Side-chain replacements in a minibinder against lymphocyte antigen 86

Target, lymphocyte antigen 86: MNGVAAALLVWILTSPSSSDHGSENGWPKHTACNSGGLEVVYQSCDPLQDFGLSIDQCSKQIQSNLNIRFGIILRQDIRKLFLDITLMAKGSSILNYSYPLCEEDQPKFSFCGRRKGEQIYYAGPVNNPGLDVPQGEYQLLLELYNENRATVACANATVTSS

Starting binder: DEPLTEEELEIYEKFLKNAKAYYRKKLEKFSPEQIRQFKKFFKSAVKVYKQSKAEGDEDAEEKFYNLLYIVILILAILNQ

All structures and binding effects here are computed predictions, not measurements.

Q: Can I order L78F without worrying about losing binding?

A: Yes, predicted binding improves. Binder Phe78, on helix 4, meets the same target residues as leucine: Ile85, Tyr97 and Tyr99. Its larger ring may fit this aromatic patch better. The mutant becomes the incumbent, the best design so far and the basis for further replacements.

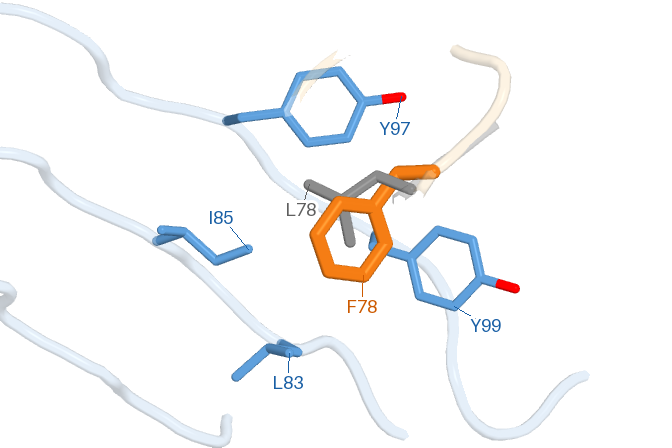
L78F beside target Leu83, Ile85, Tyr97 and Tyr99, with the old side chain gray, the new one orange and target residues blue. Dashes in these pictures mark polar contacts in a single prediction; the discussion ignores those that don't recur across predictions.

Q: What would you expect from E55D, L67F and L73R together?

A: Expect far weaker binding, so the incumbent stays. In it, binder Glu55 forms a salt bridge with target Lys90, Leu67 rests against target Leu87 and Ile94, and Leu73 grazes target residues Leu131 to Pro134. The mutant cannot be placed reliably, leaving the cause unresolved.

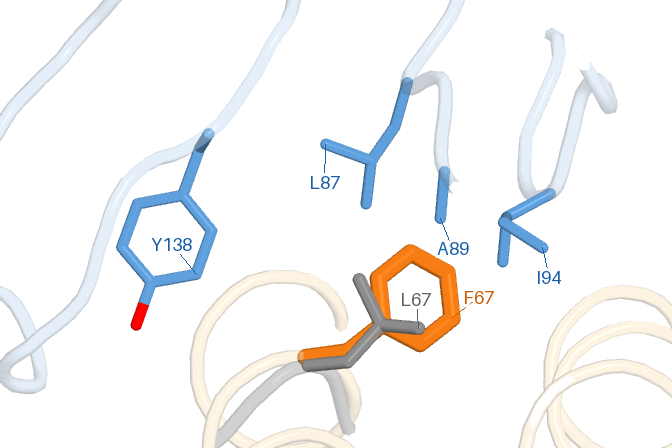
L67F laid onto the earlier pose, with target Leu87, Ala89, Ile94 and Tyr138.

Q: Is I70N expected to keep, gain or lose binding?

A: It is predicted to lose a great deal and is dropped. Binder Ile70 nestles against target Leu87, Pore134 and Tyr138 in the incumbent, whereas the mutant has no dependable bound structure. A polar amide probably suits this hydrophobic site poorly.

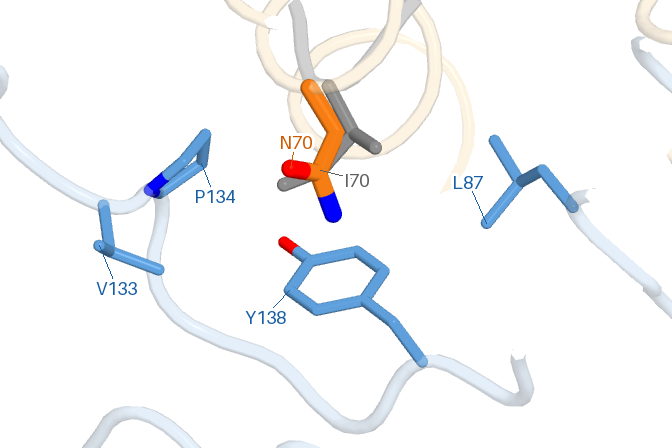
I70N with target Leu87, Val133, Pro134 and Tyr138.

Q: Could you tell me whether Y22R, V48K and Q80E improve affinity?

A: No, predicted affinity is steady, and none is kept. Binder Arg22 trades tyrosine's hydrogen bond to the target's Asp132 backbone for contact with its Leu131. Binder Lys48 gives up target Ala89 and Lys90 but hydrogen-bonds to Ser92, while binder position 80 remains peripheral. Gains and losses may cancel.

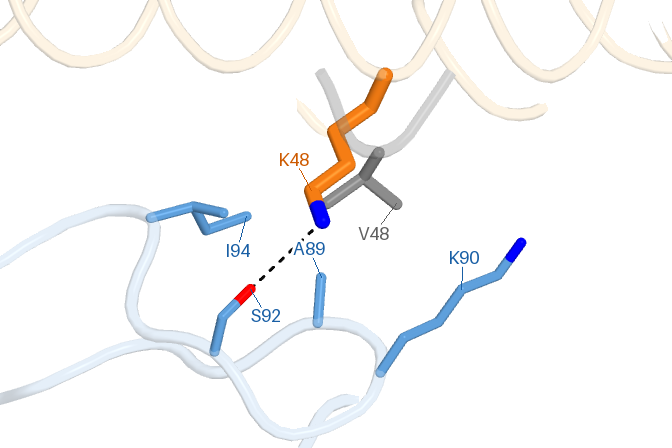
V48K with target Ala89, Lys90, Ser92 and Ile94.

Q: If we introduce F41V, Q51E and L67W, should the binder improve?

A: No, expect a decline, so the incumbent stands. Binder Val41 adds contact with target Ile94, but Glu51 loses glutamine's contact with target Lys90. The binder's bulky Trp67 exchanges target Leu87 for Ala89 and Tyr138. No single replacement can be blamed.

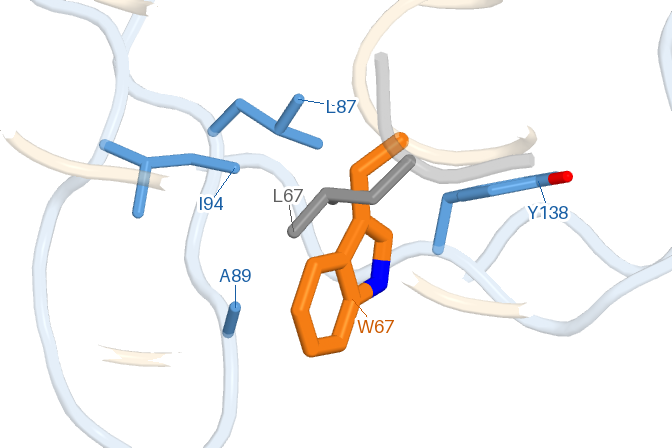
L67W with target Leu87, Ala89, Ile94 and Tyr138.

Q: Can I order L73M without risking binding?

A: No, predicted binding drops, and leucine stays. Binder Leu73 only skims target residues Leu131 to Pro134, whereas methionine settles against Leu131. These contacts do not explain the loss.

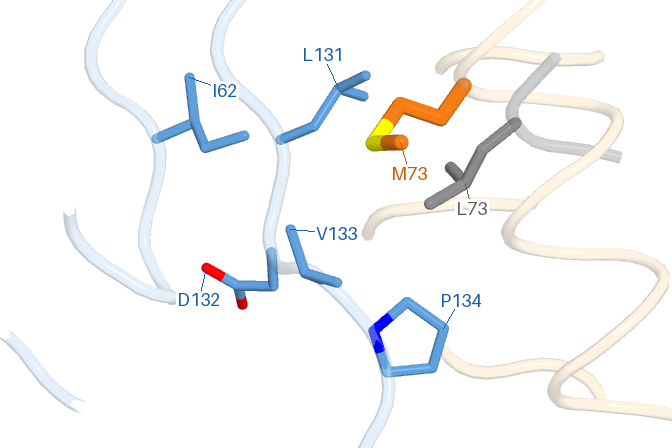
L73M with target Ile62 and Leu131 through Pro134.

Q: What would you expect if Q37Y and E55F were applied?

A: Expect much weaker binding; both are discarded. Binder Tyr37 leans on target Tyr97, which glutamine hardly reaches, but Phe55 forfeits the salt bridge to target Lys90. Losing that charge pair plausibly outweighs a new hydrogen bond from binder Ser52 to the same lysine, though neither replacement is isolated.

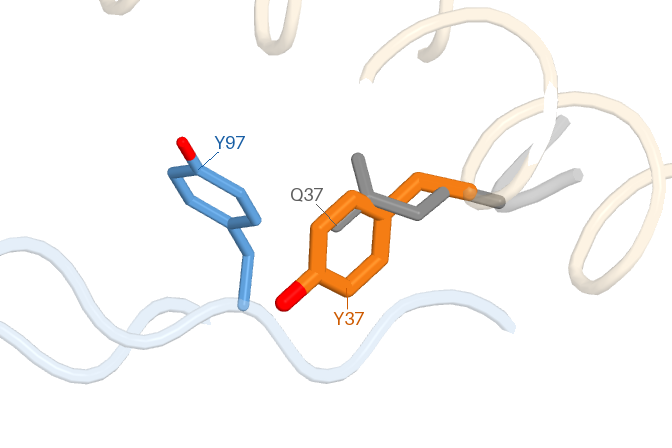
Q37Y with target Tyr97.

Q: Should a mutant with E55L and F78L keep, gain or lose binding?

A: It is predicted to lose heavily and is set aside. Binder Leu55 cannot pair with target Lys90, and binder Gln51 also loses that residue. Binder Leu78 gives up target Tyr99, although its backbone hydrogen-bonds to Tyr97. The missing salt bridge is again a suspect.

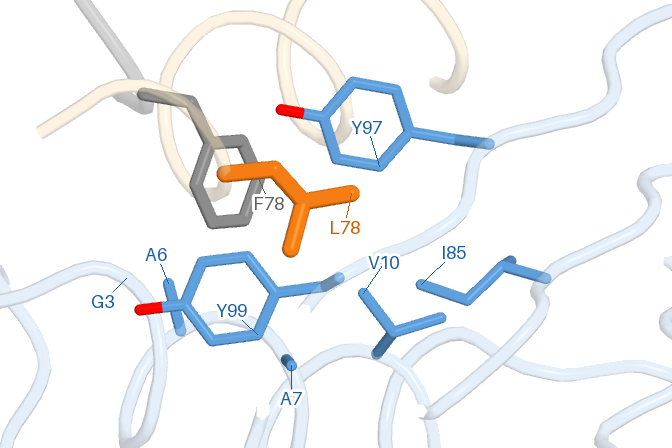
F78L with target residues including Ile85, Tyr97 and Tyr99.

Q: Could you say whether A45R and V48L improve affinity?

A: No, computed affinity drops, and neither is retained. Binder Arg45, like alanine, merely brushes target Ile94. Binder Leu48 loses valine's hold on target Ala89, Lys90 and Ile94, and binder Ser44 and Gln51 lose contacts too. The larger side chains may disturb the seating of helix 3.

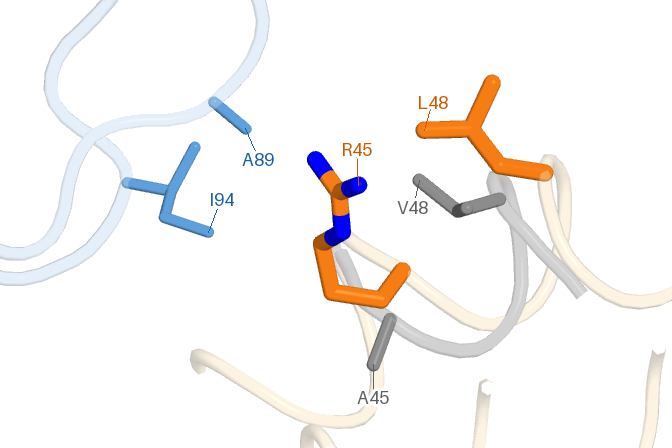
V48L and A45R with target Ala89 and Ile94, the old binder laid onto the new pose.

Q: If we introduce S44N, should we expect improvement?

A: Yes, improvement is expected, and this becomes the incumbent. Binder Asn44 preserves serine's contact with target Ile94 and adds a hydrogen bond to its backbone. The longer amide apparently reaches a strand backbone that serine does not.

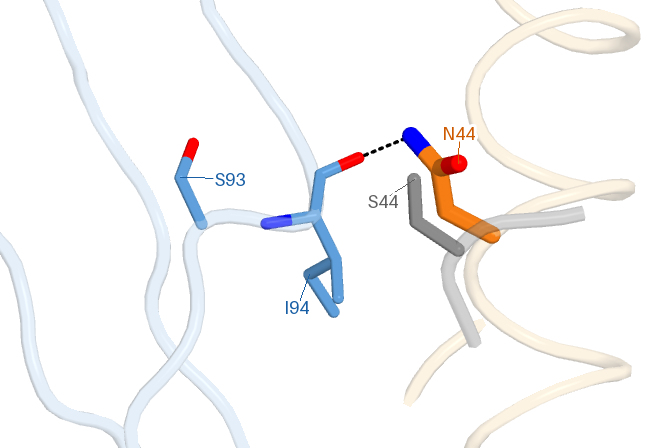
S44N with target Ser93 and Ile94.

Q: Can I order F78L alone without losing binding?

A: Yes, predicted binding holds steady, though without a gain Phe78 stays. Binder Leu78 loses target Leu83 but retains Ile85, Tyr97 and Tyr99. The ring's earlier advantage is not evident in this background, which points toward E55L as the main trouble in the double mutant.

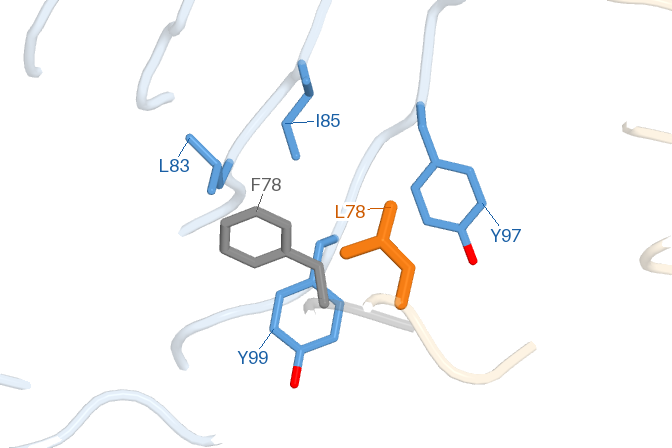
F78L with target Leu83, Ile85, Tyr97 and Tyr99.

Q: What would you expect from Y22I, Q37F and I72L?

A: Expect weaker binding, leaving the incumbent unchanged. Binder Phe37 spreads over target Leu95, Asn96 and Tyr97, while binder Ile22 and Leu72 offer little contact. Elsewhere, binder Tyr23 loses its hydrogen bond to target Asp132, and binder Ile74 leaves target Leu95. Those losses may outweigh the new packing.

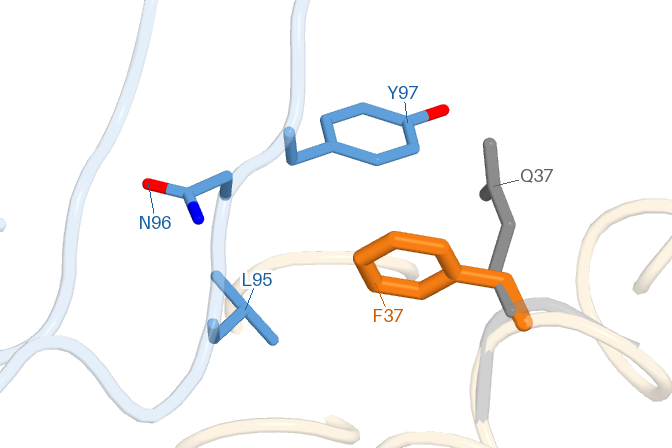
Q37F with target Leu95, Asn96 and Tyr97.

Q: Is Y22E with P32K likely to keep, gain or lose binding?

A: A gain is predicted, and both join the incumbent. Binder Glu22 lies against target Leu131, which tyrosine only grazes in the preceding incumbent, but it also approaches the like-charged target Asp132. Binder position 32 makes no lasting contact either way. The contacts leave the gain largely unexplained.

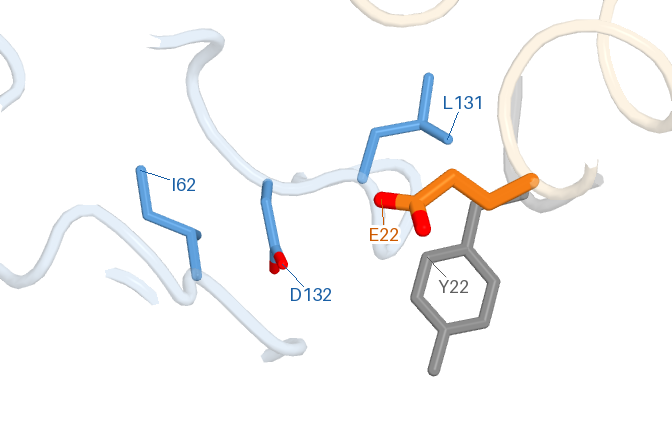
Y22E with target Ile62, Leu131 and Asp132.

Q: Would you tell me whether E2P improves affinity?

A: No, modelled affinity is steady, so it is not adopted here. Neither side chain at this binder loop position engages the target.

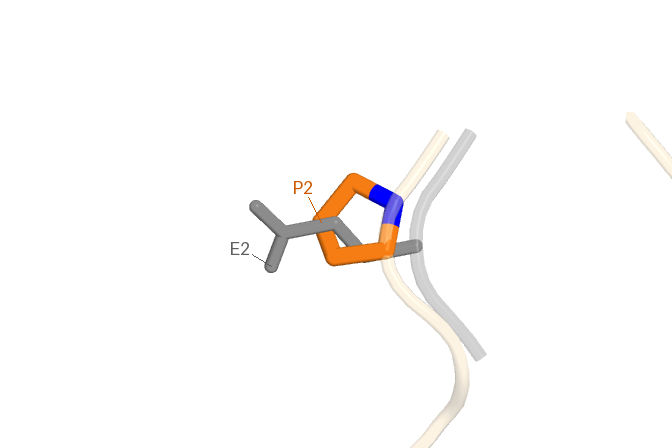
E2P, with no target residue near enough to draw.

Q: If we introduce L73D, should the binder improve?

A: No, expect a steep decline; leucine stays. Binder Leu73 now covers target Pro129, Leu131 and Val133, of which aspartate keeps only Leu131. Binder Glu22 and Tyr23 also lose contacts. Placing a charge against this nonpolar loop surface is probably costly.

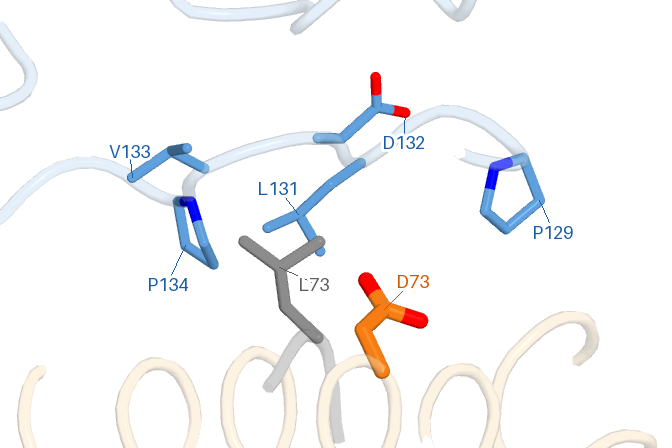
L73D with target Pro129 and Leu131 through Pro134.

Q: Can I order I11L without worrying about binding?

A: Yes, binding is expected to hold steady, and the incumbent keeps Ile11. This position in binder helix 1 has no stable target contact with either side chain.

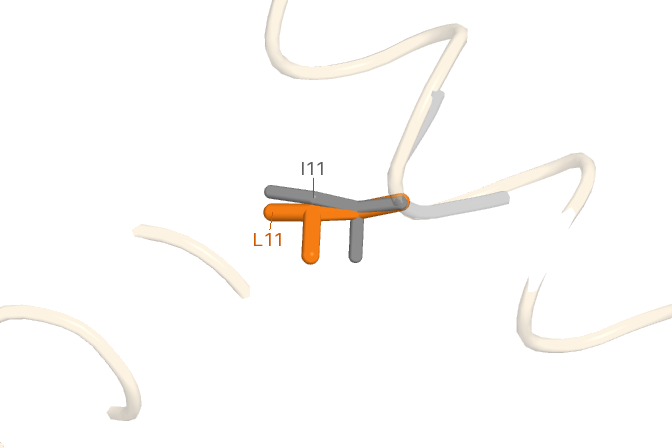
I11L, with no target residue near enough to draw.

Q: What would you expect from E2P, K50L and I70V?

A: Expect stronger binding; all three are carried forward. Binder Val70 retains target Pro134 and Tyr138 and adds Leu87, which Ile70 no longer contacts in the incumbent. Binder positions 2 and 50 stay off the interface. Valine may fit better, but its effect is not isolated.

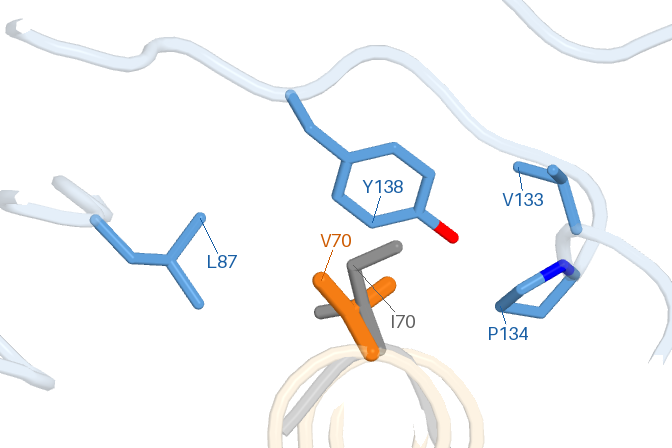
I70V with target Leu87, Val133, Pro134 and Tyr138.

Q: Is F41A expected to keep, gain or lose binding?

A: It is predicted to gain and is kept. Binder Phe41 touches target Leu95 and Asn96, whereas alanine touches Ile94 and Leu95. New hydrogen bonds link binder Asn44 to the target's Ser93 backbone and the binder's Ala76 backbone to target Asn127, though binder Gln51 and Val71 lose contacts. Removing the ring may let the helices settle more snugly.

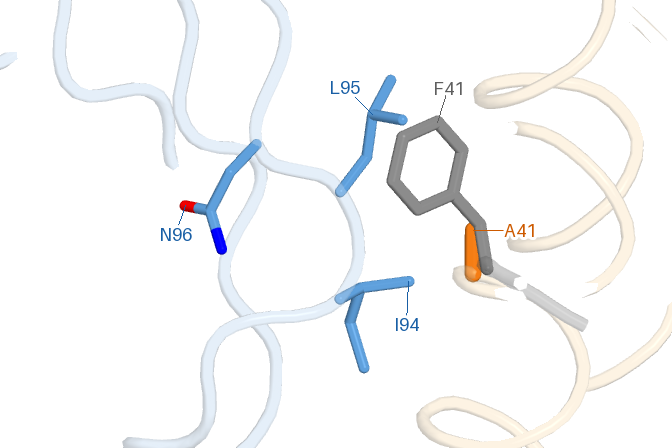
F41A with target Ile94, Leu95 and Asn96.

The best design overall carries E2P, Y22E, P32K, F41A, S44N, K50L, I70V and L78F. Its interface is confidently modelled, and it is predicted to bind far better than the start.

Final binder: DPPLTEEELEIYEKFLKNAKAEYRKKLEKFSKEQIRQFKKAFKNAVKVYLQSKAEGDEDAEEKFYNLLYVVILILAIFNQ

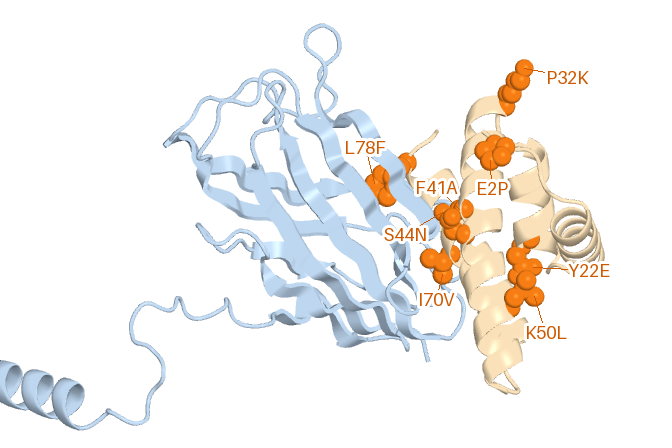
The final complex, target pale blue and binder pale orange, with side chains that differ from the start as orange spheres.

The predictions favor a hydrophobic face on binder helix 4. Leu67, Val70, Ile74 and Leu75 cover the strands around target Leu87 and Leu95. Binder Leu73 meets the loop around target Leu131, and binder Phe78 sits by target Tyr97 and Tyr99, where leucine can also serve.

On binder helix 3, they favor a small Ala41, an Asn44 that hydrogen-bonds to the target backbone, and probably Glu55 paired with target Lys90. On helix 2, binder Tyr23 and Lys26 hydrogen-bond to the backbone of the target loop. The predictions argue against asparagine at binder position 70, aspartate or methionine at 73 and, less directly, hydrophobic residues at 55. Added bulk alone is no assurance of better predicted binding.